# Antibody Fv designs against an Aureimonas toxin

The target was a toxin, or possibly one domain of it, from an unclassified Aureimonas.

Target sequence: MDGYRLTDIADKRLADIYAYSLLRFGKAPARTYFLGLHEAFNRIVAHPELGRLVEGRSRTRRLVHRRHSIFYEVDTIGVLILDILGAGQDPELHDPQS

Starting heavy (HC) and light (LC) chains, each numbered sequentially: VH: QVQLVQSGAEVKKPGSSVKVSCKASGGNFFNKPMSWVRQAPGQGLEWMGGITLYSGKTNYAQKFQGRVTITADESTSTAYMELSSLRSEDTAVYYCARGRVRAGGGDAGVWGKGTTVTVSS VL: QSVLTQPPSVSAAPGQKVTISCSGSSSNIGSYVVSWYQQLPGTAPKLLIYDNNRRPSGIPDRFSGSKSGTSATLGITGLQTGDEADYYCGTRDSSLNRAYVFGGGTKLTVL

This is the structural model for those sequences.
């Protein structure tokens, strides 16, 4: 099985995250962070319940990984990564219950 | 917007090697797998292999194992495919293609225009 | 020959619909997502469908994909003469060390 796959939105977000990291921090930190995101995707594949359900969504979960939140769901194919949002873009990050 | 620009046509003798380049522009090179696919005249598509840059892993179709080497240079956003011990049946158009981010690579969303390699004595 | 079997050719009139089948096994279509590619005469292939049934941006909704068991199907409605092309399915195969594999291709003629 493929394990995980990304929507077009998430794919673009991941590319933007790498490009930003490369410009701001250089090649080695950018690669390390990008690999860390893939490891987080693999942890979601192994434990699909790892993220918290997003309020108002029956199948969407959210997992925080360092400076980003990973939004995903599980379907018959496997894990679908829906979006990857930075701290300033993620309304769930400011939830007082988290 | 994302483009793959391949090196020019090549004419080679049997027994030699060819190295085709594929430069990605307008997009993030590191995040996406690259595949090489060939098409002999009048024939279908044949997957040769691919590389996932962020993992450094390669995978080759068994038919080409031992003759093909796929590499990449992130600093120039360029992937390479080298095919050795060329024979006349290696005459084909060689495409590079950039896939979607996923575990292990796979499909190909953006394609180069192809590089014609002709092997003749 | 390919482990993915497609009909060599199909034809239909403009405005009609056509389906193109891709038959595989549990080691490929039964286990992995299927993509479809269009190759217009003299051009590089183009991705039409990924993840069994999803369309990339810019692909009109008259192109559709589905998968059932070990078979996949590309559907094209409202056929246009510009749809005349070769069509390939593609997926991974666990028995081939997860190598990618294309079907043999289907030539669509619009008459």
């Amino acid at each position: 099985m493929d394990g995980y796959r990304l929507t077009d939105i998430a794919d673009k977000r991941l590319a933007d995250i790498y490009a930003y990291s490369l410009l701001r921090f250089g090649k080695a930190p950018a690669r390390t962070y990008f690999l860390g995101l893939h490891e987080a995707f693999n942890r979601i594949v192994a434990h699909p319940e790892l993220g918290r359900l997003v309020e108002g969504r029956s199948r969407t979960r959210r997992l925080v990984h360092r400076r980003h939140s990973i939004f995903y769901e599980v379907d018959t194919i496997g894990v679908l990564i829906l979006d990857i949002l930075g701290a300033g873009q993620d309304p769930e990050l400011h939830d007082p219950q988290s | 917007q994302v483009q793959l620009v391949q090196s020019g046509a090549e004419v080679k003798k049997p027994g030699s090697s060819v190295k085709v380049s594929c430069k990605a522009s307008g997009g993030n090179f590191f995040n996406k797998p690259m595949s090489w696919v060939r098409q002999a005249p009048g024939q279908g598509l044949e997957w040769m292999g691919g590389i996932t840059l962020y993992s450094g892993k390669t995978n080759y179709a068994q038919k080409f194992q031992g003759r093909v080497t796929i590499t990449a240079d992130e600093s120039t956003s360029t992937a390479y495919m080298e095919l050795s011990s060329l024979r006349s049946e290696d005459t084909a158009v060689y495409y590079c293609a950039r896939g979607r981010v996923r575990a292990g690579g796979g499909d190909a969303g953006v394609w180069g225009k192809g590089t014609t390699v002709t092997v003749s004595s | 020959q390919s482990v993915l079997t497609q009909p060599p050719s199909v034809s239909a009139a403009p405005g009609q619909k056509v389906t193109i089948s891709c038959s595989g096994s549990s080691s490929n279509i039964g286990s992995y997502v299927v993509s479809w590619y269009q190759q217009l005469p003299g051009t590089a292939p183009k991705l039409l469908i990924y993840d069994n049934n999803r369309r990339p941006s810019g692909i009109p909704d008259r192109f559709s994909g589905s998968k059932s068991g070990t078979s996949a199907t590309l559907g094209i409605t409202g056929l246009q003469t510009g749809d005349e092309a070769d069509y390939y399915c593609g997926t991974r195969d666990s028995s081939l060390n997860r190598a990618y594999v294309f079907g043999g291709g289907t030539k669509l003629t619009v008459l």

All structures and outcomes were computed, with each substitution judged from a predicted complex and nothing measured.

## CDR-H1 and CDR-H2 on the target's helices

HC F30G was predicted to weaken binding greatly. In the starting design, Phe30 of CDR-H1 lay against the target's Tyr18, Arg31 and Phe34, and with glycine the complex could not be placed reliably. Removing the side chain probably left this largely aromatic patch uncovered.

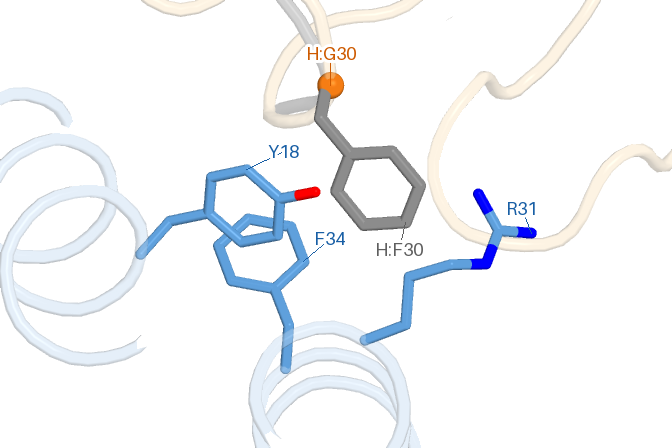
HC F30G beside target Tyr18, Arg31 and Phe34, with the old side chain in gray, the new one in orange and target residues in blue. The close-ups each come from a single predicted structure, whose polar contacts are dashed; a bond that most other predictions lack is treated as absent in the text.

With HC Y54K, the modelled interface deteriorated. Tyr54 of CDR-H2 had rested on the target's Phe34, Leu35 and His38, whereas the lysine design had no dependable binding mode. A flexible, charged chain was presumably a poor replacement for a flat ring on this mostly nonpolar surface.

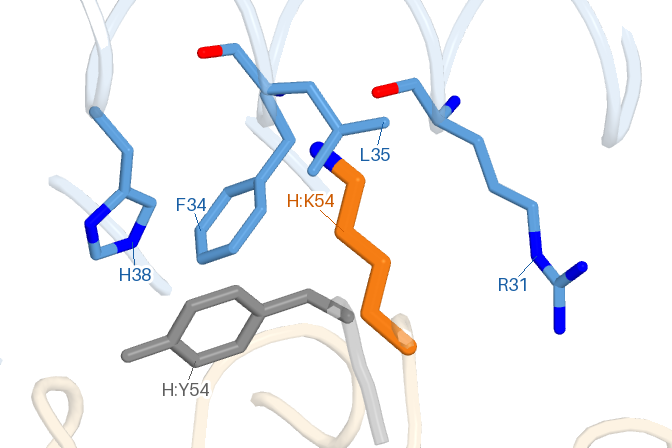
HC Y54K laid onto the earlier pose, with target Arg31, Phe34, Leu35 and His38.

HC F30H + LC S31G was computed to be unfavorable. HC Phe30 had covered target Tyr18, Arg31 and Phe34, while LC Ser31 in CDR-L1 only grazed target Met1. The new pose was uncertain. The smaller, more polar histidine ring was the likelier cause, although the two substitutions were not separated.

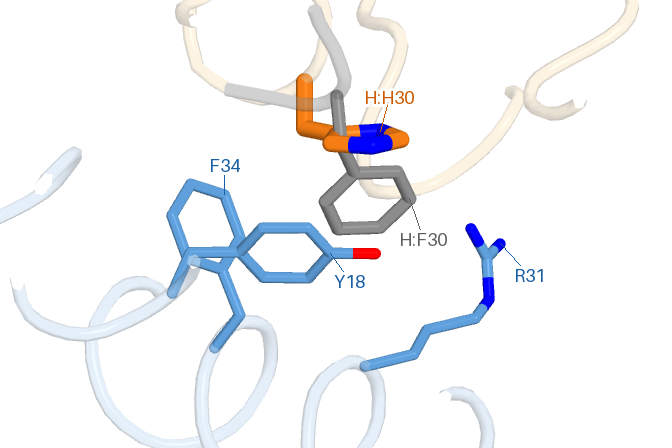
HC F30H with target Tyr18, Arg31 and Phe34.

## CDR-H3 and the neighboring heavy-chain loops

HC R102S was predicted to strengthen binding greatly and became the running best. Arg102 in CDR-H3 had formed a salt bridge with target Asp2. In a shifted pose, Ser102 instead hydrogen-bonded to target Asp11 through both its backbone and its hydroxyl. HC Val101 moved from target Leu6 onto Asp11, HC Ala103 gained a backbone-to-backbone hydrogen bond with target Leu6, and LC Val33 met target Arg5. The hydrogen bonds from HC Glu74 to target Tyr18 and from HC Arg100 to the target's Leu6 backbone were lost. The small polar residue probably let the loop settle between the target's strand and helix, which was worth more than the salt bridge.

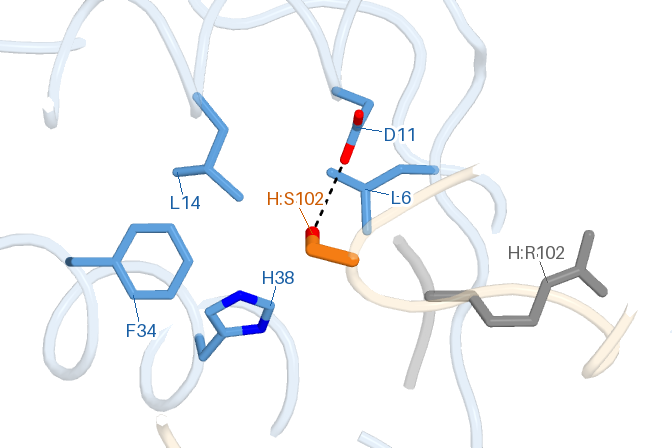
HC R102S, with the old binder laid onto the new pose, near target Leu6, Asp11, Leu14, Phe34 and His38.

On this new background, the predicted effect of HC F30I was strongly negative. Isoleucine kept the contacts with target Tyr18 and Phe34 but no longer reached Arg31. HC Ala103 also lost its backbone bond to target Leu6, and LC Tyr50 stopped packing on target Asp8. The shorter, branched side chain may have altered the seating of the whole Fv.

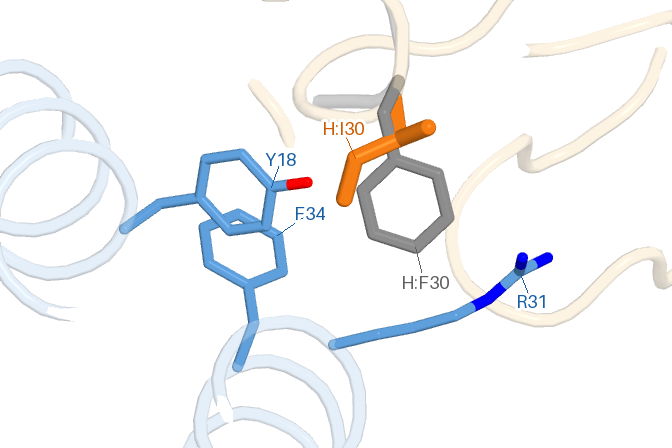
HC F30I with target Tyr18, Arg31 and Phe34.

The modelled interface deteriorated sharply with HC V101H. Valine had simply leaned on target Asp11. Histidine kept that contact, packed on target Asp8, and hydrogen-bonded to Asp8 and the Leu6 backbone, while HC Tyr54 and Ser102 gained hydrogen bonds to target His38. However, the bond between the HC Ala103 and target Leu6 backbones disappeared, as did LC contacts with target Arg5 and Asp2. The added polar contacts apparently did not make up for disturbing the fit along the strand.

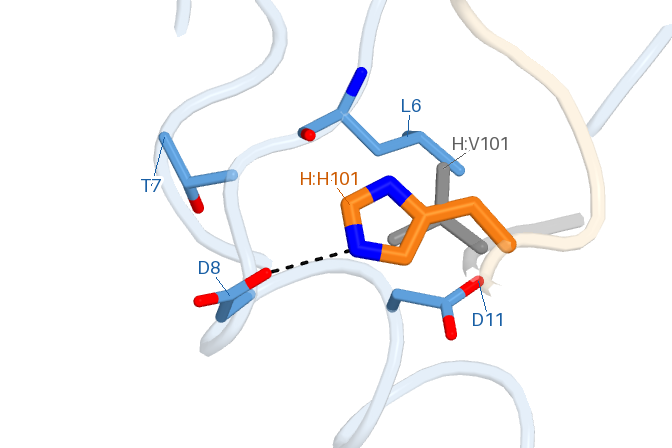
HC V101H with target Leu6, Thr7, Asp8 and Asp11.

HC F30I + K32R was predicted to be highly deleterious. Arg32 in CDR-H1 preserved the salt bridge that lysine had made with target Asp11, while Ile30 touched target Tyr18 and Arg31 but left Phe34. HC Tyr54 and Glu74 gained hydrogen bonds to target His38 and Tyr18, respectively, but HC Ala103 again lost its hold on the target backbone and the LC packed less on the target. Arginine evidently did not rescue F30I.

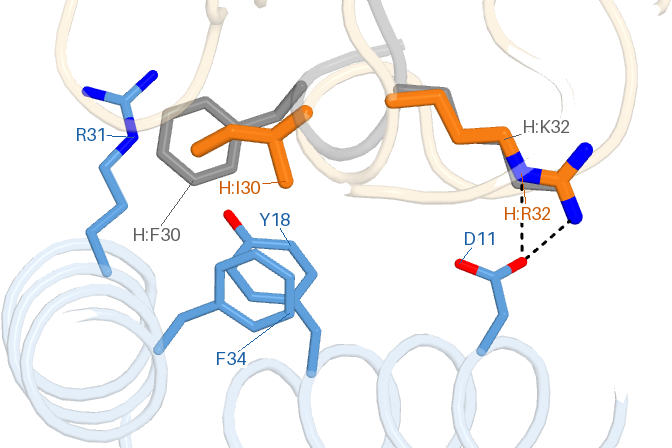
HC F30I + K32R with target Asp11, Tyr18, Arg31 and Phe34.

HC S55W + S102Q was computed to be very unfavorable. Ser55 in CDR-H2 had made no stable contact, and tryptophan reached target His38. Gln102, however, gave up serine's bonds to target Asp11 and only brushed Tyr4 and Arg5. The pose moved, with HC Arg100 bonding to the backbone of target Leu6 and Thr7 while HC Val101 left Asp11 and HC Ala103 lost its backbone bond. Glutamine may have been too long for the serine site, though the tryptophan could also have driven the shift.

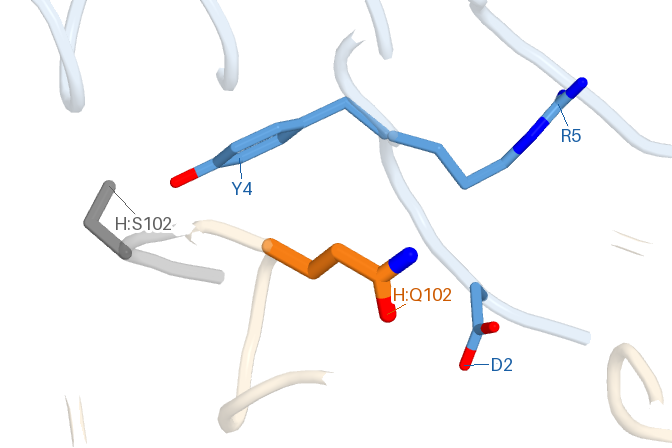
HC S102Q, with the old binder laid onto the new pose, near target Asp2, Tyr4 and Arg5.

HC Y54K, now made alongside Ser102, was predicted to weaken binding severely. Replacing the ring that covered target Phe34, Leu35 and His38 again left the docking unresolved. The reseated CDR-H3 thus did not seem to make this packing dispensable.

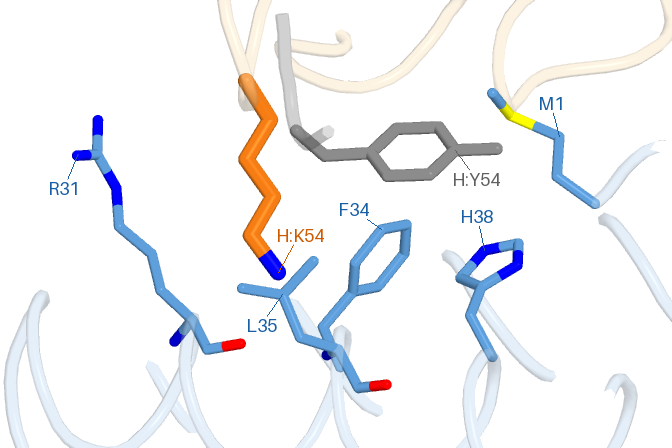
HC Y54K laid onto the earlier pose, with target Met1, Arg31, Phe34, Leu35 and His38.

For HC R100Y + V101I, the predicted effect was strongly negative. Arg100 had paired with target Asp8 and Val101 had packed on Asp11, but the variant gave no trustworthy arrangement. Either losing a positive charge beside these acidic residues or adding bulk at position 101 could have been responsible.

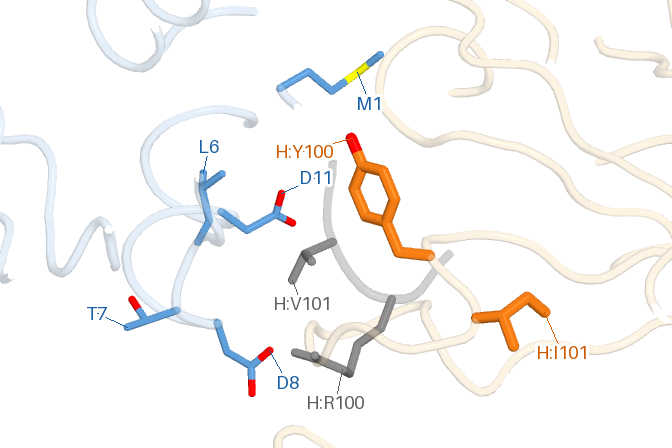
HC R100Y + V101I laid onto the earlier pose, with target Met1, Leu6, Thr7, Asp8 and Asp11.

HC Y54L + A103V made the modelled interface deteriorate greatly. Tyr54 had covered target Phe34, Leu35 and His38, and Ala103 had packed on target Tyr4 while bonding to the Leu6 backbone. No well-defined complex remained. Leucine lacks a flat ring and valine may have crowded the strand, but their effects could not be told apart.

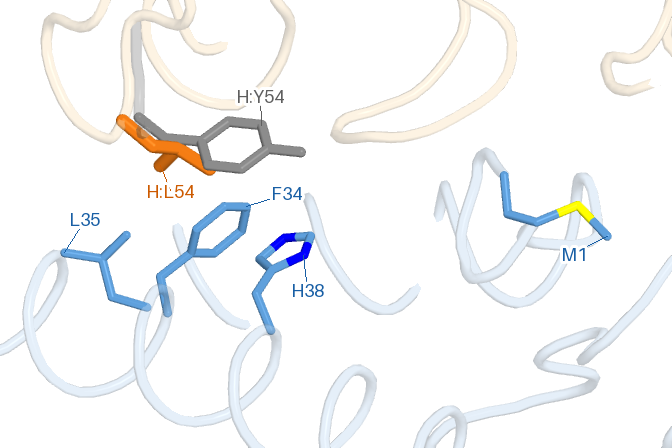
HC Y54L with target Met1, Phe34, Leu35 and His38.

HC F30T + N31F was predicted to be strongly deleterious. Both original CDR-H1 residues had contacted target Tyr18 and Phe34, with Phe30 also reaching Arg31, and the variant could not be positioned with confidence. Moving the aromatic ring one place along the loop apparently did not reproduce that fit.

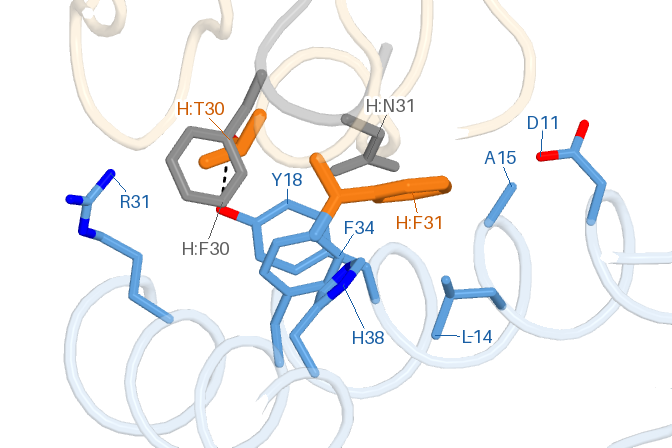
HC F30T + N31F with target Asp11, Leu14, Ala15, Tyr18, Arg31, Phe34 and His38.

HC S102Y + A103G was computed to be highly unfavorable, and its pose was unreliable. The substitutions removed the serine hydroxyl that bonded to target Asp11 and the alanine methyl beside target Tyr4. Tyrosine was probably too large for the site, and glycine may have loosened the backbone that paired with target Leu6.

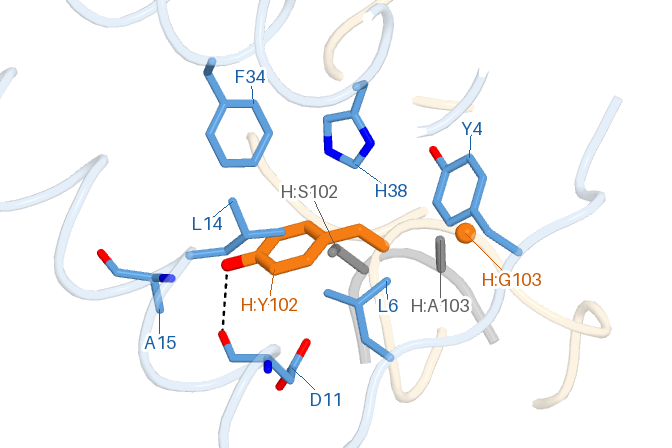
HC S102Y + A103G with target Tyr4, Leu6, Asp11, Leu14, Ala15, Phe34 and His38.

HC S102G + LC D51G was predicted to weaken binding greatly. In the running best, HC Ser102 bonded to target Asp11, while LC Asp51 in CDR-L2 made only marginal contact with target Arg5. The double glycine design had no settled pose. This suggested that position 102 needed its hydroxyl as well as small size, although the lost LC charge may have contributed.

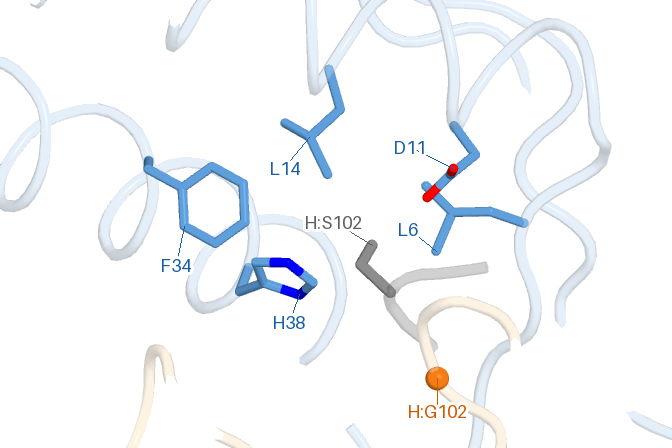
HC S102G laid onto the earlier pose, with target Leu6, Asp11, Leu14, Phe34 and His38.

With HC F30I + N31Q, the modelled interface improved, and this design became the running best. Ile30 packed on target Arg31 and Phe34 but left Tyr18. Where Asn31 had touched target Tyr18 and Phe34, the longer Gln31 hydrogen-bonded to the side chain and backbone of Asp11 and lay against Leu14, Ala15 and Phe34. HC Tyr54 traded packing on target Leu35 for a hydrogen bond to Tyr4, HC Glu74 packed on target Arg31, and LC Val33 left target Arg5. Since F30I alone had been very unfavorable on the same background, glutamine's extra reach probably made the difference. N31Q was not tried alone, so whether isoleucine helped in its presence remained unknown.

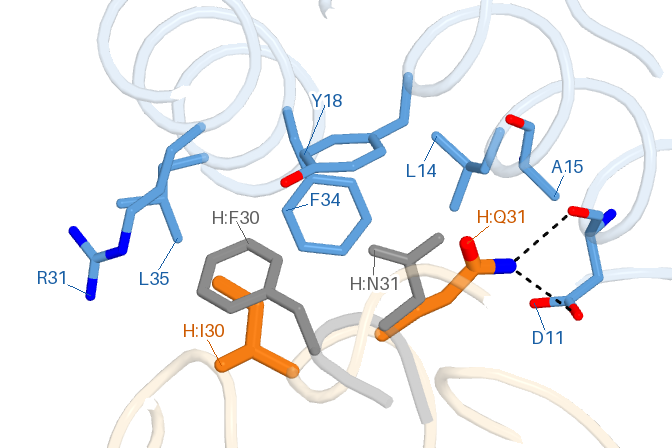
HC F30I + N31Q with target Asp11, Leu14, Ala15, Tyr18, Arg31, Phe34 and Leu35.

The predicted effect of HC G104R was strongly negative. Like glycine, arginine at this CDR-H3 position made only glancing contact with target Arg5, but the pose shifted. HC Val101 gained packing on target Leu6, while HC Ser102 lost its bonds to target Asp11 and HC Ala103 came off target Tyr4. Added bulk, charge repulsion from Arg5 or the loss of glycine's flexibility could each have displaced the loop.

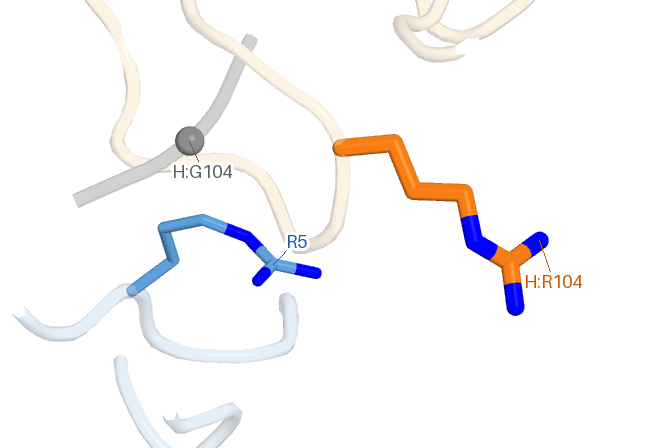
HC G104R, with the old binder laid onto the new pose, near target Arg5.

## The interface as a whole

The best design overall carried HC F30I + N31Q + R102S. It had a confidently modelled interface and was predicted to bind much more strongly than the starting design.

Its sequence: VH: QVQLVQSGAEVKKPGSSVKVSCKASGGNFIQKPMSWVRQAPGQGLEWMGGITLYSGKTNYAQKFQGRVTITADESTSTAYMELSSLRSEDTAVYYCARGRVSAGGGDAGVWGKGTTVTVSS VL: QSVLTQPPSVSAAPGQKVTISCSGSSSNIGSYVVSWYQQLPGTAPKLLIYDNNRRPSGIPDRFSGSKSGTSATLGITGLQTGDEADYYCGTRDSSLNRAYVFGGGTKLTVL

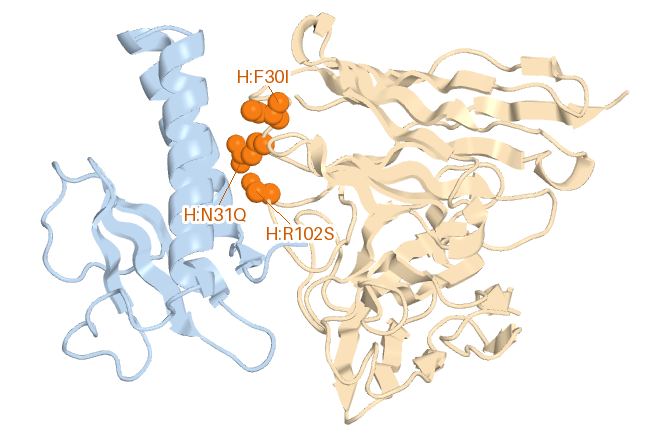
The whole final complex, with the target in pale blue, the binder in pale orange and the side chains that differ from the start as orange spheres.

The predictions favored a binder built around target Asp11, with hydrogen bonds from HC Gln31 and Ser102, a salt bridge from HC Lys32 and packing from HC Val101. Nearby, target Asp8 was matched by the positive charge of HC Arg100 and a hydrogen bond from LC Tyr50. Along the target's strand, they favored a compact CDR-H3, with serine at 102, alanine at 103 and glycine at 104, that could pack on Tyr4 and pair with the Leu6 backbone.

On the helices, the predictions favored tyrosine at HC 54 over target Phe34 and His38, and a sizeable hydrophobic residue at HC 30 against target Arg31 and Phe34. Phenylalanine served there beside Asn31, and isoleucine was favorable only together with Gln31. HC Glu74, a framework residue, supplied a complementary charge for target Arg31.

The predictions argued against glycine or polar residues at HC 30, lysine at HC 54 and extra bulk across HC 101 to 104, although several of those substitutions were seen only in pairs. New contacts were not computed to pay off when they came at the cost of CDR-H3's hold on target Asp11 or the Leu6 backbone.